The binder covers a largely hydrophobic patch of β-strands, with a few loop residues at its rim, on a beta-galactosidase from a Xanthobacteraceae bacterium (the sequence may be just one domain). It is a 126-residue nanobody. All structures and binding effects here are computed, so however plausible they look, none is a measurement.

Target: MSKVAAWNGAMTFGTGGNFRNWARTGWSRPEADITWMEGPQATLEFSMPMPETDPVLALKVLPVKTNVVQQMFVYVNGRFVGFLLGKNDLEEYFVPVNREYFSSDGSRNALTFVCPYAVKPSDVGAGPDQRTLSFAFVTLSLRESSR

Starting nanobody: QVQLVESGGGLVQAGGSLRLSCAASGRTSSINTVGWFRQAQGKEREFVATIYLKGDITYYTNSVKGRFTISRDDATNTVYLQMNSLKPEDTAIYYCAANVGSVSGIFAHASTYNYWGQGTQVTVSS

Here is the predicted structure of the unmutated complex.
């Protein structure tokens, strides 16, 4: 069975969501059910007890609809944990993380998302949006398996 | 099915270099990612480096950045790990691993690799 390690269940990225408790840089204004990354990098910071097992980061994200294929690189406290290739649809991605990448004393942890192909839709003929976009986030959860 | 065979391990003095090879056979066109892991005596297997074959995108654990380079040769279905400036702390069995069947790739955690080689010993003397 799995348990949720942080964020009172999940981060939710809509206007009624809770992600702003942890959002730092690189986030656009929330929309009803989503928030876009704006620019090539975004960060979240949070405190939690060090996980007892290697958790799985579950990301529910939507790439910007352009002809540019989006890629996301995920880091925990500056350490690479995974790479995601964006599809044309809303998808949920699962990234196992070594528990030792998290702070051992429960202090601040950082999640960093790097999307080097972020693009303005207006620059590529995909509509009038002039923000530099890559992925919209719907939810984020961190889950541990029981032993 | 995919088979992976490591070679190139051995004994080397600190500061020296080795090149490991990972030769892939079988349904090699289905491989998305090749990674190197290592396991020192008494320790858990740890991530070293990985290459995503579409575009040759590479990632390294922090302790090997600048010293190790992962690369590949499509003509021979071989991935290399060039290890320079070797330290006694690099002593381990080195394993080649492949991810097959997923295009999204998860690269640093061992559970994301579904084919593994048998390992090659690297020993760095002081």
């Amino acid at each position: 069975m799995s348990k949720v390690a942080a964020w009172n269940g999940a981060m939710t990225f809509g206007t009624g969501g809770n992600f702003r408790n942890w959002a730092r840089t690189g986030w656009s204004r929330p929309e009803a059910d989503i928030t876009w990354m704006e620019g090539p990098q975004a960060t979240l910071e949070f405190s939690m007890p060090m996980p007892e097992t290697d958790p799985v980061l579950a990301l529910k994200v939507l790439p910007v609809k352009t002809n540019v294929v989006q890629q996301m690189f995920v880091y925990v406290n500056g350490r690479f944990v995974g790479f995601l290739l964006g599809k044309n649809d809303l998808e949920e991605y699962f990234v196992p993380v070594n528990r030792e990448y998290f702070s051992s004393d429960g202090s601040r942890n950082a999640l960093t998302f790097v999307c080097p192909y972020a693009v303005k839709p207006s620059d590529v003929g995909a509509g009038p949006d002039q923000r530099t976009l890559s992925f919209a986030f719907v939810t984020l959860s961190l889950r541990e398996s029981s032993r | 099915q995919v088979q992976l065979v490591e070679s190139g391990g051995g004994l080397v003095q600190a500061g020296g270099s080795l090149r490991l090879s990972c030769a892939a056979s079988g349904r090699t066109s289905s491989i998305n990612t090749v990674g190197w892991f290592r396991q020192a005596q008494g320790k858990e297997r740890e991530f070293v480096a990985t290459i995503y074959l579409k575009g040759d995108i590479t990632y390294y654990t922090n302790s090997v950045k600048g010293r190790f380079t992962i690369s590949r040769d499509d003509a021979t279905n071989t991935v290399y790990l060039q290890m320079n400036s070797l330290k006694p702390e690099d002593t381990a069995i080195y394993y080649c691993a492949a991810n097959v069947g997923s295009v999204s790739g998860i690269f640093a955690h061992a559970s994301t690799y579904n084919y593994w080689g048998q390992g090659t010993q690297v020993t760095v003397s002081s």

Numbering runs straight along each chain, with no antibody scheme. At the start, the binder's framework residue F47 and its CDR2 lie against the target's F73, F80 and F83, while CDR3 covers F80 to G82 and reaches Y93, P96, V97 and D54. Edits are always in the binder, and each mutant is compared with the parent sequence, meaning the best design so far.

The first mutant is F to R at position 107, in CDR3, where the ring rests on the target's G82. The binder's predicted hold loosens, and no reliable pose emerges. Burying a charge in place of a ring is probably costly in this version of the loop.

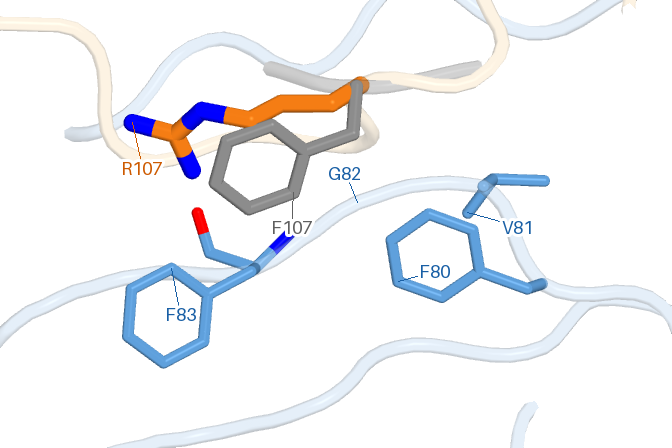
F to R at position 107, overlaid on the parent pose near target F80 to F83, with the old side chain gray, the new one orange and target residues blue. Here and below, any dashes link polar atoms that lie close in one sampled model; some don't hold up in repeat predictions, and the text doesn't count them.

The next mutant pairs that edit with Y to F at position 52, a CDR2 tyrosine lying against target F83. Predicted affinity moves downward, with no dependable pose. Since the arginine already loses alone, this says little about the tyrosine's hydroxyl.

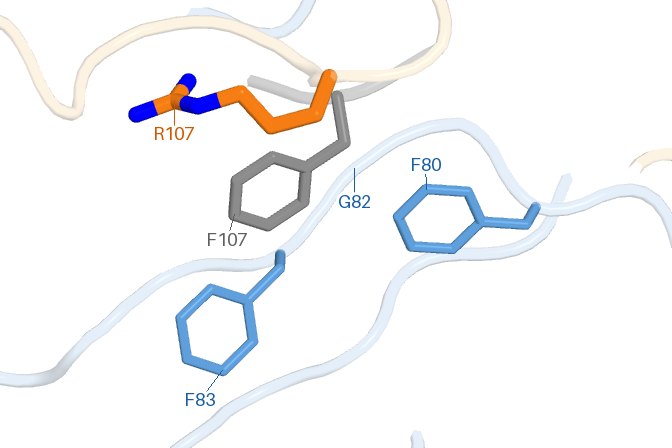
F to R at position 107 in the double mutant, overlaid near target F80, G82 and F83.

I to L at position 106 changes a CDR3 residue that only grazes target F83. The computed binding call is a loss. The complex is too uncertain to explain why so conservative a swap matters.

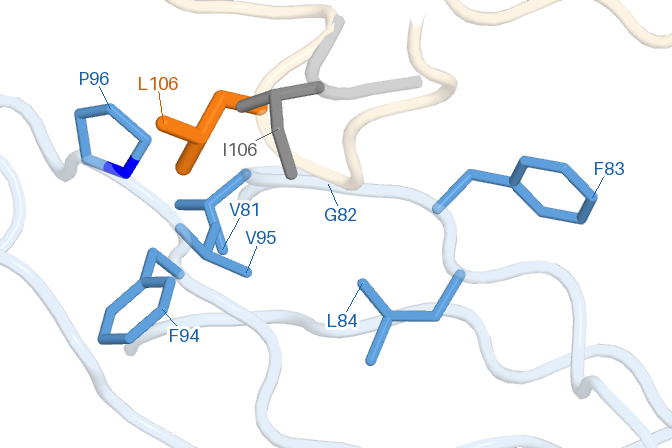
I to L at position 106, overlaid near target V81 to L84 and F94 to P96.

Y to Q at position 59 replaces a CDR2 ring that sits against target F73 and F80. Affinity is estimated to be lower than the parent's, and the binder finds no convincing placement. A polar amide may be a poor neighbor for those phenylalanines.

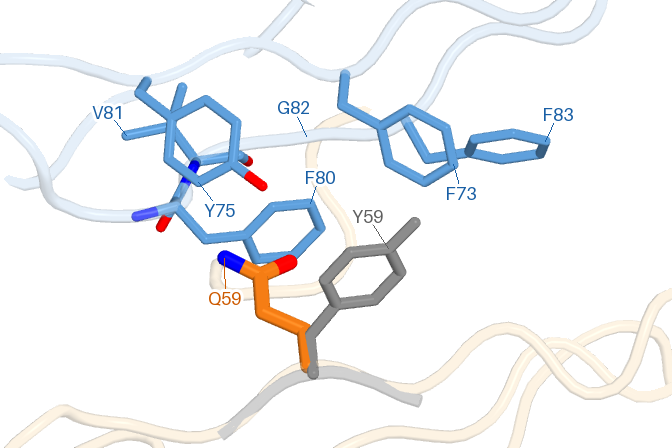
Y to Q at position 59, overlaid near target F73, Y75 and F80 to F83.

V to Y at position 103 enlarges a CDR3 residue that brushes target L85 and K87. The modelled hold tightens, and this becomes the parent sequence. The tyrosine makes no consistent target contact, so its effect may be indirect, through loop shape. In this model, binder I106 and A108 form backbone hydrogen bonds with target F83 and V81, and binder F107 lies on L84, V95 and P96.

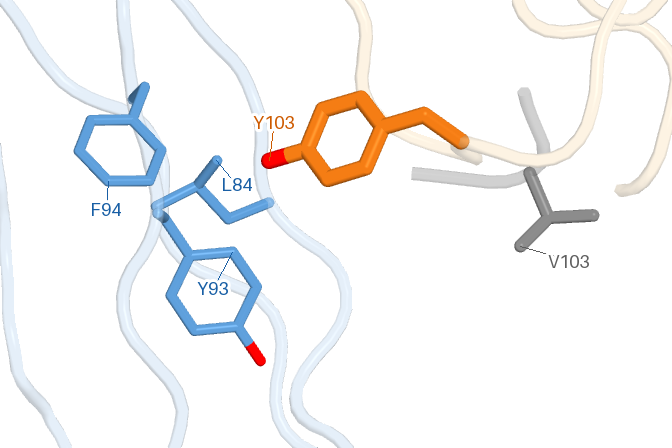
V to Y at position 103, with the old binder overlaid on the new pose, near target L84, Y93 and F94.

I to N at position 57 comes with Y to F at position 59. In the parent, these CDR2 residues both touch target F73, with I57 also on F83 and Y59 on F80. Predicted affinity drops sharply, leaving no trustworthy pose. A polar asparagine against aromatic rings is a plausible cause, but the edits cannot be separated.

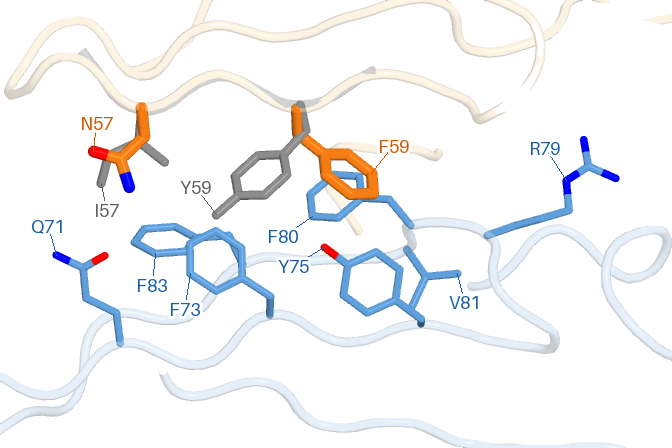
I to N at position 57 and Y to F at position 59, overlaid near target F73, F80 and F83.

I to T at position 106 alters a residue that now nestles against target F80 and F83 and pairs its backbone with F83. The predicted call is a large loss, without a settled pose. Threonine keeps the branching but is smaller and more polar, so it probably covers the rings poorly.

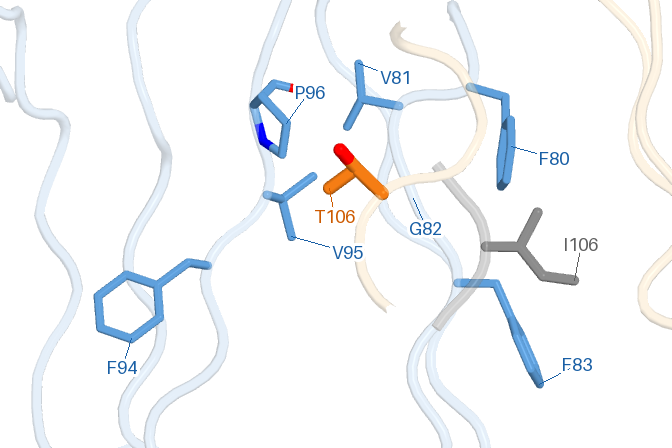
I to T at position 106, overlaid near target F80 to F83 and F94 to P96.

Another mutant combines Y to M at position 59, over target F73 and F80, with S to W at position 104, in CDR3, which skims target L85. Its estimated affinity is far below the parent's. No reliable pose shows whether the flexible methionine, the bulky tryptophan or both are responsible.

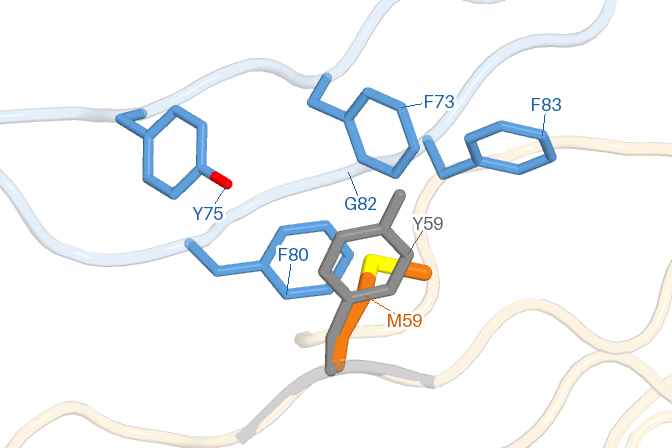
Y to M at position 59, overlaid near target F73, Y75, F80 and F83.

F to S at position 107 removes the ring from target L84, V95 and P96. The predicted hold loosens. Serine hydrogen-bonds to the backbone of target V81, while the binder's framework N62 loses its bond to the backbone of G78. The new bond apparently cannot repay that loss and the missing packing.

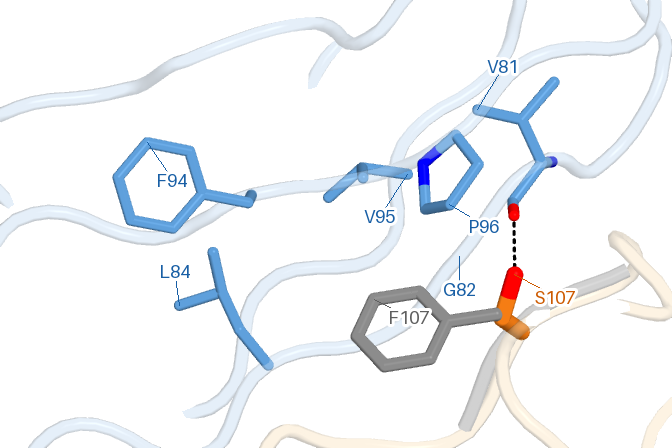
F to S at position 107, near target V81, G82, L84 and F94 to P96.

F to W at position 107 puts a larger ring at the same L84, V95 and P96 site. Computed affinity moves steeply downward, and the placement becomes uncertain. The rigid indole may be too wide for the space.

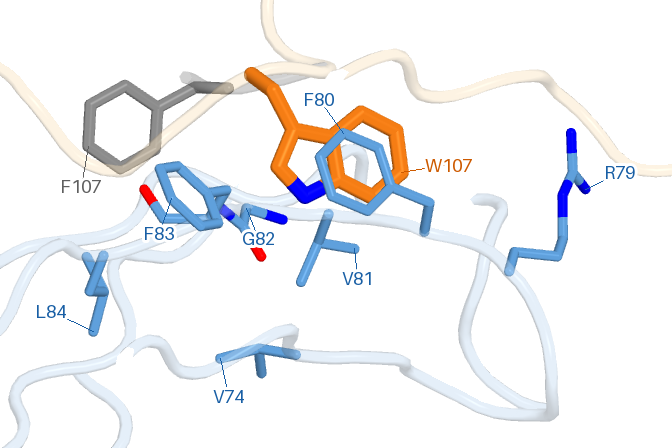
F to W at position 107, overlaid near target R79 to L84.

G to L at position 105 is paired with A to L at position 108, both in CDR3. The glycine lightly touches target F83, and the alanine sits on F80 and V81, backbone-bonded to V81. The predicted call is a heavy loss, with no credible pose. Either leucine could crowd a stretch that runs close to the target's strand.

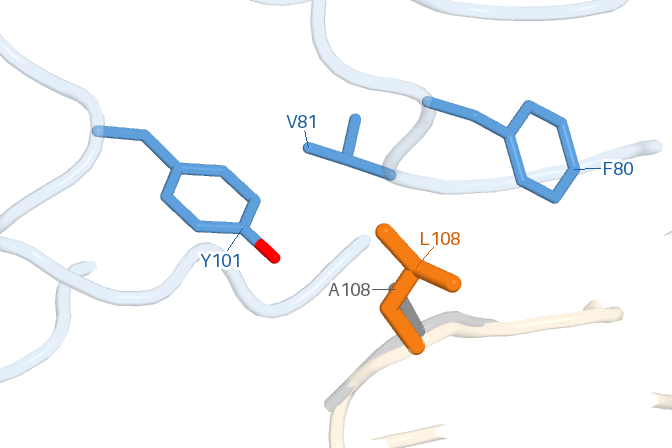
A to L at position 108, near target F80, V81 and Y101.

Y to L at position 103, which has no lasting target contact, comes with F to L at position 107, on target L84, V95 and P96. Affinity is estimated to be much lower than the parent's. With no dependable pose and both rings gone, this mutant alone cannot assign the cause.

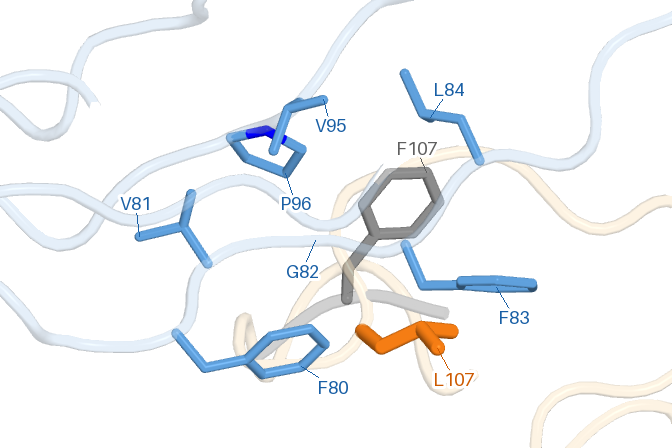
F to L at position 107 in the double mutant, overlaid near target F80 to L84, V95 and P96.

A to G at position 108 removes the methyl group beside target F80 and V81. The modelled hold loosens greatly, and no firm pose remains. Glycine likely gives up snug packing and adds flexibility just where the backbones pair.

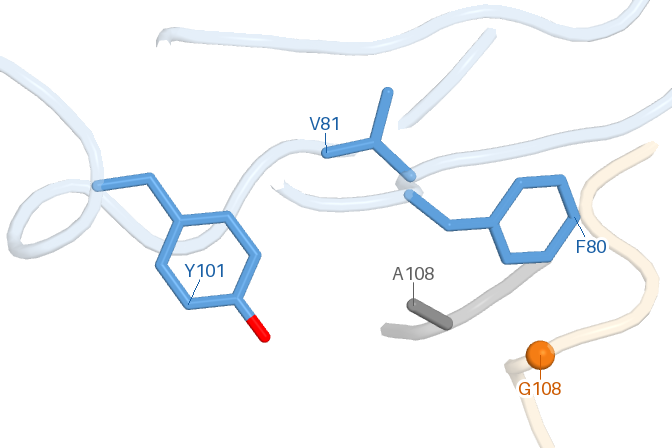
A to G at position 108, near target F80, V81 and Y101.

F to L at position 107 now appears alone, again at target L84, V95 and P96. Predicted affinity falls a long way, with no convincing pose, so this edit could account for the earlier double mutant's loss. Hydrophobicity is evidently not enough here, and shape probably matters.

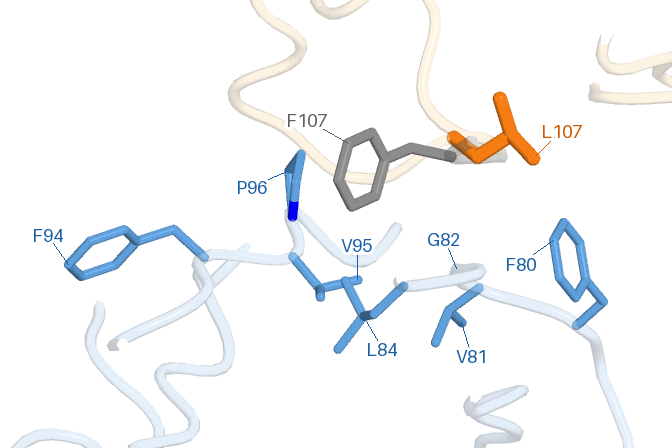
F to L at position 107, overlaid near target V81, G82, L84 and F94 to P96.

Y to G at position 59 strips away the side chain lying on target F73 and F80. The computed call is a gain, and this mutant, which retains Y103, becomes the parent sequence. Glycine only just reaches F80, but binder N62 now rests against target R79. Removing the side chain may let this region settle closer, which glutamine would not allow.

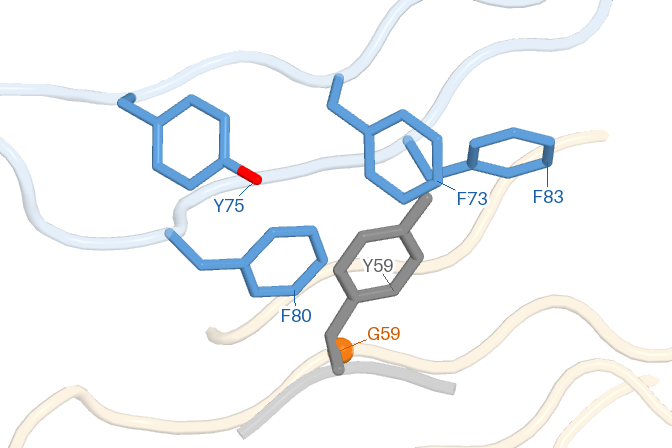
Y to G at position 59, near target F73, Y75, F80 and F83.

I to L at position 106 is now combined with F to R at position 107. The isoleucine sits on target F80 and F83, and the phenylalanine on G82, L84, V95 and P96. Estimated affinity is higher than the parent's, so both edits are kept. Leucine preserves the packing and the backbone bond to F83, while arginine lies along V95 and hydrogen-bonds to the backbones of F83 and F94, which plausibly offsets the cost of tucking in its charge. Each edit lost alone in the starting design, so the gain may depend on their pairing, on Y103 and G59, or on both.

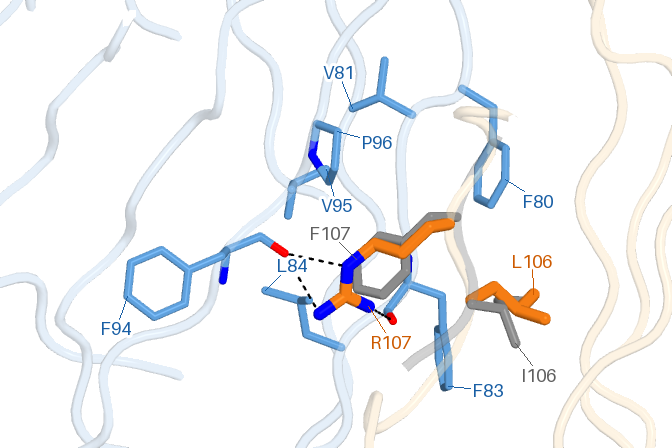
I to L at position 106 and F to R at position 107, near target F80, F83, L84 and F94 to P96.

That mutant is the best overall, with a confidently modelled interface and predicted binding far better than the start. It carries G59, Y103, L106 and R107.

Final nanobody: QVQLVESGGGLVQAGGSLRLSCAASGRTSSINTVGWFRQAQGKEREFVATIYLKGDITGYTNSVKGRFTISRDDATNTVYLQMNSLKPEDTAIYYCAANVGSYSGLRAHASTYNYWGQGTQVTVSS

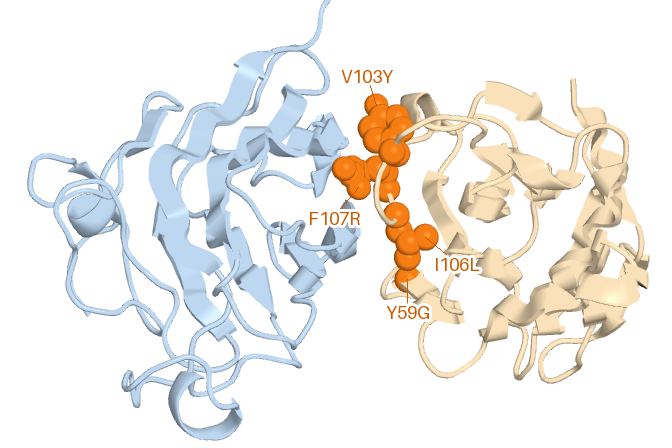
The whole final complex, with the target pale blue, the binder pale orange and the side chains that differ from the start as orange spheres.

For this target, the predictions favor a CDR3 that pairs its backbone with V81 and F83, surrounded by hydrophobic cover for F73, F80 and F83. The binder's F47, T50, Y52, I57 and L106 supply that cover. Position 106 suits leucine or isoleucine, depending on context, and 108 suits alanine. Position 107 suits phenylalanine, or arginine in a setting where it reaches the target's backbone. Glycine is favored at 59 and tyrosine at 103, probably for indirect reasons. At the rim, binder H109 bonds to target D54, N62 to the backbone of G78, and T112 rests on P96, though none of the three was edited. Binder E44 sits near the like-charged target E100, an untested possible weakness.

The predictions argue against glutamine at 59, threonine at 106, serine, leucine or tryptophan at 107, and glycine at 108. Asparagine at 57 and extra bulk at 104, 105 or 108 are also suspect, although those appeared only in double mutants.